The target is a transposase domain-containing protein from Spirochaetaceae, and the sequence used here may be a single domain of it. Its binding site is largely helical, with aromatic and aliphatic side chains bordered by charged ones.

Target sequence: MTDKLFIFADSLCFFYSIIETAKLNGLNPYAYLKWLFENVVLLSEGESMEHLTPWNCDSVEVNKIML

Starting design, a 94-residue minibinder: SSLTKIVKELIDEAMDELYEEVQKDFGDDDDAVTIILTHFGAAMMGVKKAAKALKAAGEEDEEEAIKAIKKEVKEAKKDVKKAIKKLKEEKKNS

Predicted starting complex, target first:
């Protein structure tokens, strides 16, 4: 998987799925995306993103971004 | 550290601006908001990718790095606004 972190069609499918999953986990989807990008920009090489999934994040803290 | 702060600020500003536009036009249409936010995510990943590439290249010329990131943010906003326009046309026709 060279340089293919995202193919545009694959990226749309990925974000659609993760946004729907965020809603199912009680997250405001905009708050989740904003929180996600505030935490993933310039991650260290090799750093895991497992804690940033909708089912692993703290929905109370994330939802504070919205209202 | 300086580049990281600037990138976060640019992404944050772009997302807030685009979300305000989305709420104005589609606030209670959950499906439309989901589609537009999907385009947000995909477009902003390109910005993250550009920022990561600049960091991996080693020592950064901050002026050139900021210019490149602003260009990527502008392209991302353009892509999202195209999705908004398409959804507005579809609502007009239904």

The binder presents two helices. Helix 1 runs past the target's Tyr30, Lys34, Glu38 and Val41, while helix 2 covers its Leu12, Phe15, Tyr16, Leu33 and Phe37. All structures and effects on binding described here come from computational prediction, not experiment. Each round introduces mutations into the incumbent, the best binder so far, and is judged against it.

## Round 1: positions 19, 37 and 48

Tyr19His/Leu37His/Lys48Ser is predicted to bind far more weakly. In the incumbent, Tyr19 touches the target's Tyr30 and Met66, Leu37 nestles against its Pro29, Tyr30 and Leu33, and Lys48 meets its Val40. The variant cannot be placed reliably. Polar histidine at the hydrophobic position 37 is a plausible cause, though all three mutations may contribute.

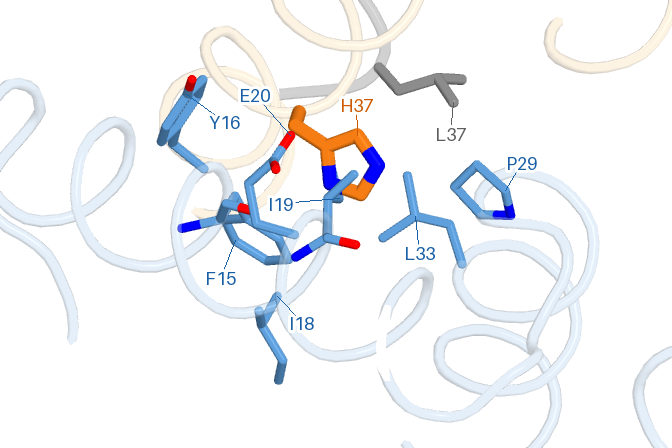
Leu37His, overlaid on the earlier pose near target Ile19, Pro29 and Leu33, with the old side chain gray, the new one orange and target residues blue. Only one of the repeated predictions is pictured each time, with dashes for its possible hydrogen bonds; the discussion ignores those that don't recur across predictions.

## Round 2: positions 16, 30 and 38

Asp16Glu/Asp30Glu/Thr38Asn underperforms in silico. Glu16 keeps the salt bridge to target Lys34, but Glu30 loses the one to target Lys23. Asn38 hydrogen-bonds to the backbone of target Tyr16 while giving up threonine's contacts with target Leu12 and Phe15. The new bond apparently cannot offset these losses.

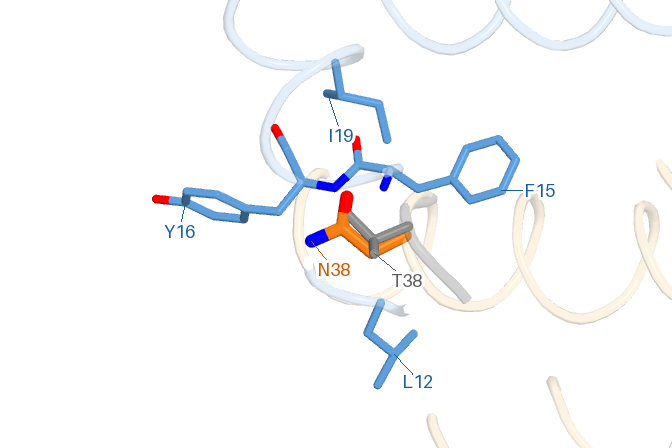
Thr38Asn beside target Leu12, Phe15 and Tyr16.

## Round 3: positions 38 and 48

Thr38Ser/Lys48Val is expected to enhance affinity. Ser38 bonds to the backbone of target Tyr16, as asparagine did, but also stays against target Phe15. Val48 adds target Phe37 to lysine's contact with target Val40, putting a nonpolar side chain on a nonpolar surface. Either could explain the gain, and both are carried forward.

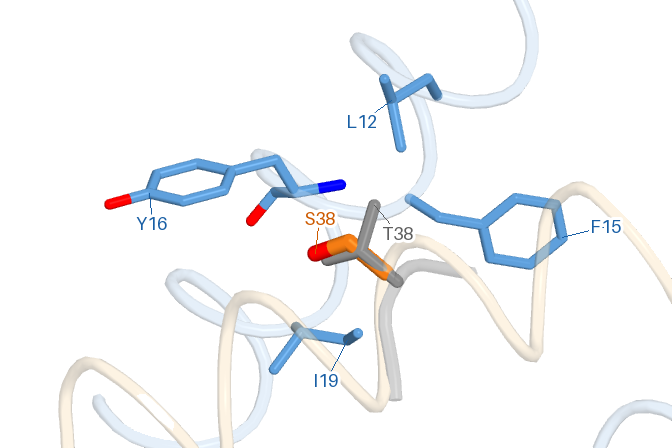
Thr38Ser with target Leu12, Phe15 and Tyr16.

## Round 4: positions 8, 19 and 52

Lys8Val/Tyr19Phe/Lys52Ile is predicted to be neutral. Val8 reaches the target's Val41 as well as its Glu38. However, Phe19 loses target Met66, and Ile52 only grazes target Val40, which lysine contacted. Small gains and losses may cancel, and the incumbent stays.

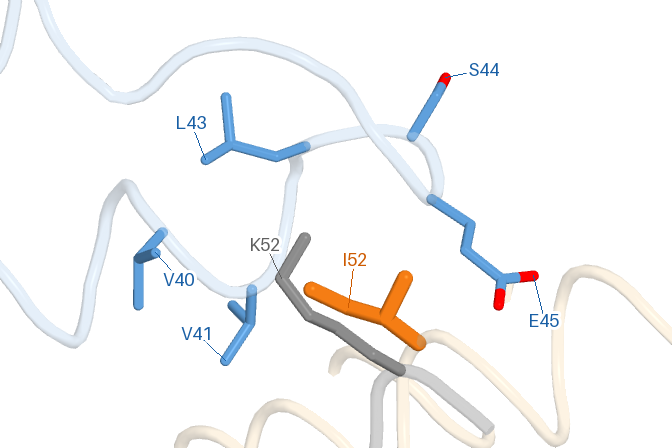
Lys52Ile near target Val40, Val41 and Leu43.

## Round 5: positions 11 and 15

Ile11Pro/Met15Ile leaves predicted affinity about the same. Pro11 still touches target Phe37, and Ile15 retains methionine's contacts with target Tyr30, Leu33 and Lys34. Proline usually strains a helix, so its apparent tolerance here deserves caution. Neither mutation is kept.

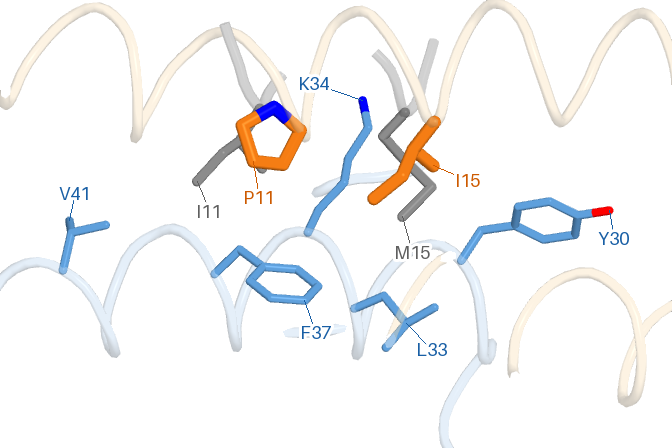
Met15Ile and Ile11Pro facing target Tyr30, Leu33, Lys34 and Phe37.

## Round 6: position 8

Lys8Ile is predicted to bind more tightly. Lysine touched only Glu38 on the target, whereas isoleucine also reaches Val41 and Leu42, and probably helps by covering this hydrophobic patch. Valine reached less of it in round 4. Elsewhere, the binder's Lys52 gains a hydrogen bond to the backbone of target Val41. Ile8 joins the incumbent.

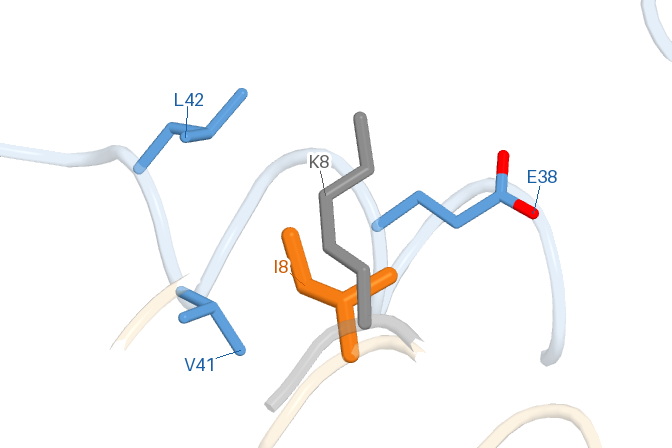
Lys8Ile alongside target Glu38, Val41 and Leu42.

## Round 7: positions 38 and 45

Ser38Phe/Met45Trp is expected to reduce affinity sharply. Phe38 reaches target Leu12 but forfeits serine's bond to the backbone of target Tyr16. Trp45 keeps methionine's target partners, Phe15, Phe37 and Val40, and adds Ala9, Asp10 and Met49. Meanwhile, the binder's Ile11 loses target Phe37 and its Thr34 loses a hydrogen bond to target Glu20. Two bulky rings may crowd the interface, so a wider reach need not mean a better fit.

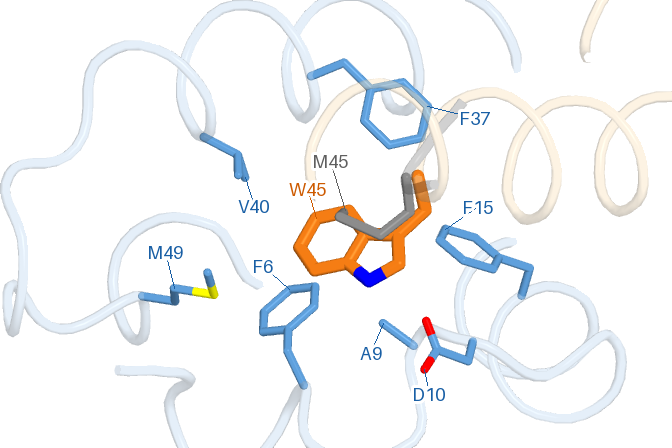
Met45Trp among target Ala9, Asp10, Phe15, Phe37, Val40 and Met49.

## Round 8: positions 4, 15 and 21

Thr4Asp/Met15Trp/Glu21Ala outperforms the incumbent in silico. Methionine lay against target Leu33 and Lys34. Trp15 instead spans target Tyr30, Lys34 and Met66 and hydrogen-bonds to the Tyr30 backbone. Asp4 adds target Leu42 to threonine's contact with target Val41, while position 21 has no stable contact in either form. The salt bridge to target Lys34 passes from the binder's Asp16 to its Asp12.

Tryptophan, offering both a broad ring and a hydrogen-bond donor, is the likeliest contributor, but it is not tested alone. All three mutations are carried forward.

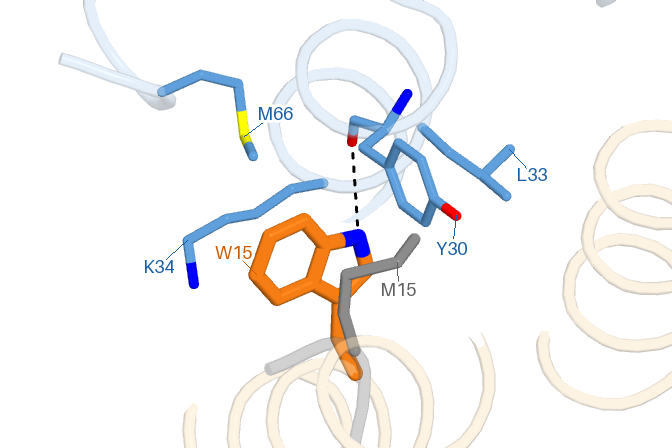
Met15Trp with target Tyr30, Leu33, Lys34 and Met66.

## Round 9: positions 12 and 23

Asp12Ser/Gln23Lys is predicted to be deleterious. Ser12 replaces the salt bridge to target Lys34 with a hydrogen bond, and Lys23 touches target Tyr30 without the hydrogen bond glutamine made. Removing a negative charge near target Glu38 and restoring the bridge from the binder's Asp16 apparently do not compensate.

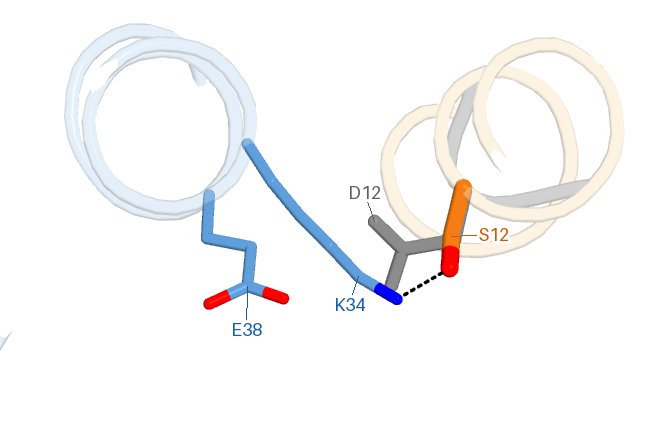
Asp12Ser near target Lys34 and Glu38.

## Round 10: positions 19, 37 and 52

The Tyr19Phe/Leu37Ala/Lys52Tyr variant is predicted to bind more weakly. Phe19 again loses target Met66, and Ala37 only brushes target Ile19 and Leu33, leaving leucine's hydrophobic niche underfilled. Lys52 had bonded to the target backbone at Val40, Val41 and Leu43. Tyr52 keeps only the first of these bonds, although it gains target Phe6. Since Phe19 also appeared in a neutral round, the other two mutations are the stronger suspects.

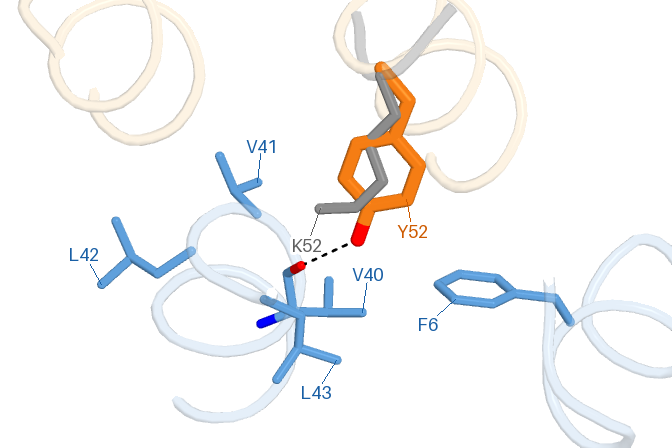
Lys52Tyr beside target Phe6, Val40, Val41 and Leu43.

## Round 11: position 33

Val33Ile is predicted to be neutral and is not adopted. Both side chains rest against target Tyr30, and the extra carbon finds no new partner.

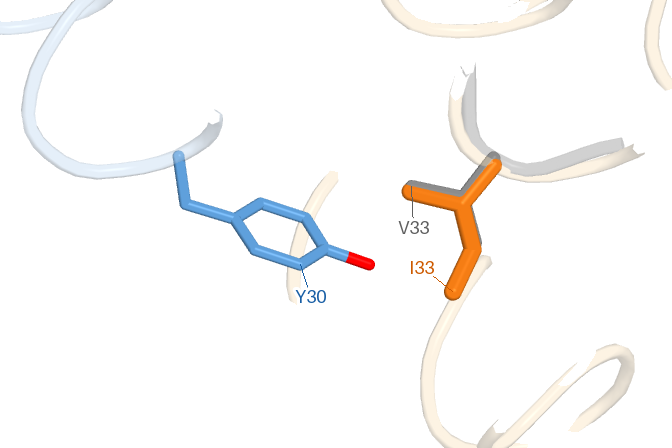
Val33Ile next to target Tyr30.

## Round 12: positions 42, 49 and 52

Ala42Gly/Lys49Arg/Lys52Glu is expected to reduce affinity. Position 42 makes little contact either way, though glycine can destabilize a helix. Arg49 keeps the positive charge yet loses lysine's salt bridge to target Asp10 and its bond to the backbone of target Phe6. Glu52 barely reaches target Val41. A carboxylate cannot donate hydrogen bonds to backbone carbonyls, which probably explains why the bonds made by Lys52 disappear.

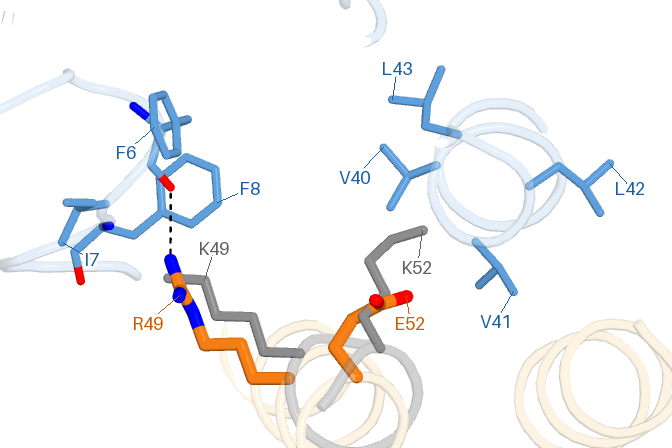
Lys52Glu and Lys49Arg near target Phe6, Ile7, Val40, Val41 and Leu43.

## Round 13: positions 7, 37 and 52

Val7Lys/Leu37Tyr/Lys52Phe underperforms by a wide margin in silico. Lys7 loses valine's contact with target Val41, as do the binder's neighboring Asp4 and Ile8. Of leucine's target partners, Tyr37 retains only Tyr30, suggesting a poor fit for the ring. Phe52 touches target Val40 but has no donor for the backbone bonds. With three separate sites disturbed, the blame cannot be apportioned.

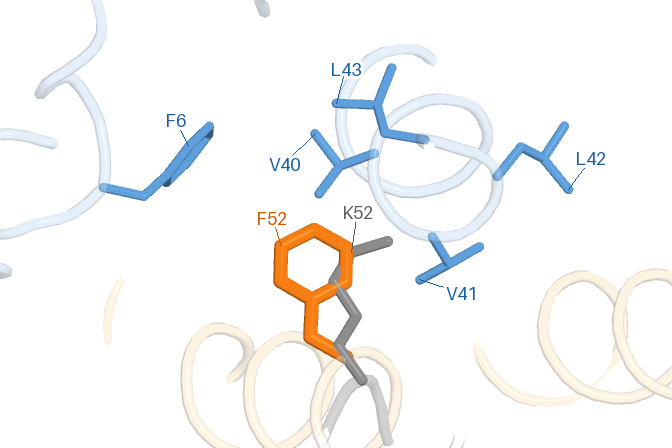
Lys52Phe with target Phe6, Val40, Val41 and Leu43.

## Round 14: positions 15, 19 and 40

Trp15Asp/Tyr19Trp/Phe40Thr is predicted to be strongly deleterious. The binder shifts on the target, and Asp15 keeps none of tryptophan's contacts. Trp19 meets target Tyr16 instead of Tyr30 and Met66, while Thr40 loses phenylalanine's light contact with target Leu33 and Phe37. The binder's Gln23 and Val33 also leave target Tyr30, suggesting that the whole cluster around that ring has come apart.

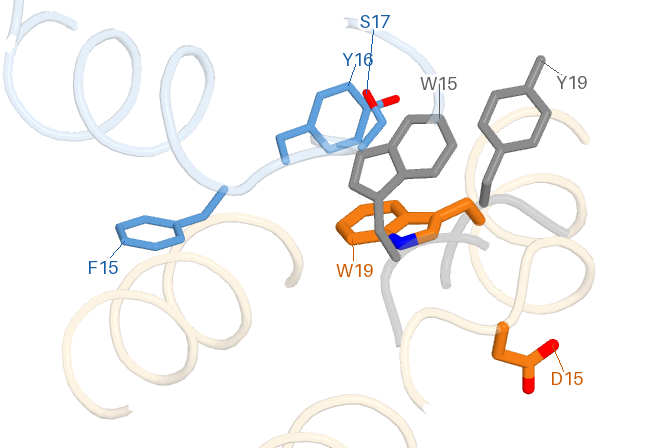
Trp15Asp and Tyr19Trp near target Phe15, Tyr16 and Ser17, with the old binder overlaid on the new pose.

## Round 15: position 33

With Val33Ala, expected affinity is essentially unchanged, and the incumbent stays. Alanine only skims target Tyr30. Together with round 11, this suggests that valine's contact with the ring contributes little.

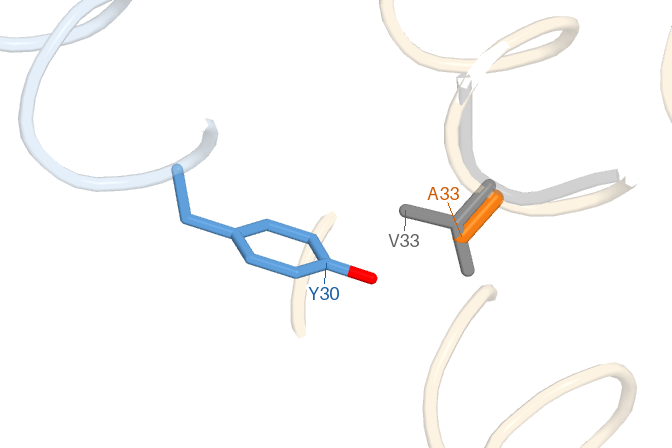
Val33Ala next to target Tyr30.

## Round 16: position 37

Leu37Asp is predicted to bind much more weakly. Leucine sat against target Pro29, Tyr30 and Leu33, whereas the variant has no dependable binding geometry. Burying a carboxylate among these side chains would strip it of water without supplying a countercharge. This single mutation shows how sensitive the position is, and supports the suspicion that histidine, alanine and tyrosine also fit poorly there.

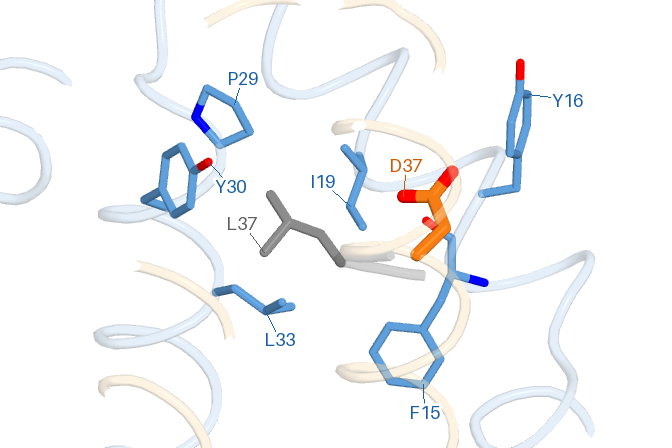
Leu37Asp, overlaid on the earlier pose, among target Phe15, Ile19, Pro29, Tyr30 and Leu33.

## Round 17: positions 12 and 15

In silico, Asp12Asn/Trp15Leu underperforms the incumbent. Asn12 touches target Lys34 but cannot form a salt bridge, a role the binder's Asp16 resumes. Leu15 contacts target Tyr30, Leu33 and Lys34, much as methionine originally did, but lacks tryptophan's backbone bond and its reach to target Met66. The binder's Tyr19 also loses Met66, and its Gln23 no longer bonds to Tyr30. The smaller side chain may leave this cluster less well supported.

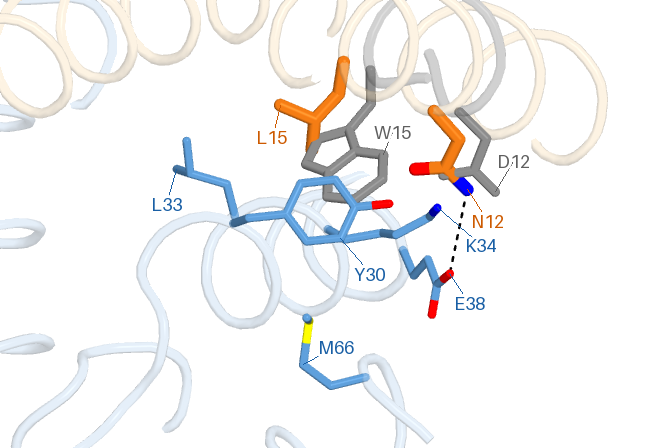
Trp15Leu and Asp12Asn facing target Tyr30, Leu33, Lys34, Glu38 and Met66.

## What the predictions favor

The best design overall is the incumbent from round 8, carrying Thr4Asp/Lys8Ile/Met15Trp/Glu21Ala/Thr38Ser/Lys48Val. It is predicted to bind far more tightly than the starting design, with a confidently modelled interface.

Final sequence: SSLDKIVIELIDEAWDELYEAVQKDFGDDDDAVTIILSHFGAAMMGVVKAAKALKAAGEEDEEEAIKAIKKEVKEAKKDVKKAIKKLKEEKKNS

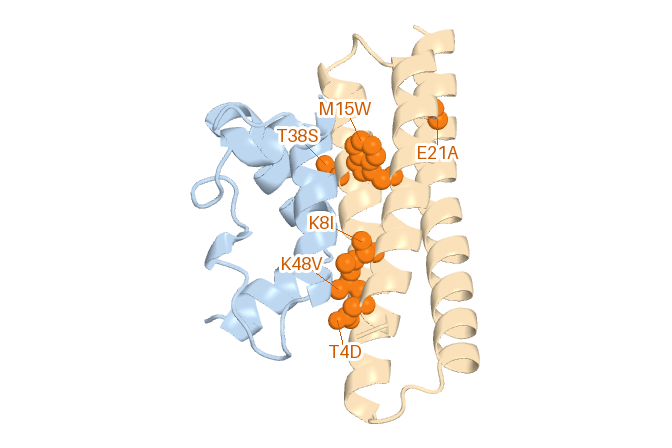
The final complex, with the target pale blue, the binder pale orange and side chains that differ from the start shown as orange spheres.

The predictions favor aliphatic side chains on the target's hydrophobic patches. The evidence is clearest for the binder's Leu37, against target Pro29, Tyr30 and Leu33, and its Ile8, against target Val41 and Leu42. Binder Val7, Met45 and Val48 extend this coverage across target Phe15, Phe37, Val40 and Val41. Around target Tyr30 and Met66, the preferred arrangement is Trp15 flanked by Tyr19 and Gln23, whereas binder position 33 accepts alanine, valine or isoleucine.

Favored polar residues have specific partners, although the evidence comes from combined mutations. A small Ser38 bonds to the backbone of target Tyr16, Asp12 pairs with target Lys34, and Asp30 with target Lys23. Lys49 engages target Asp10, and Lys52 bonds to the target backbone from Val40 to Leu43.

Above all, the predictions argue against aspartate at binder position 37, and less directly against other replacements for that leucine. They also disfavor bulky rings at 38 and 45 together, and variants that put a charge at 7 or 15, remove the charge at 12, or give up the backbone bonds made by the two lysines.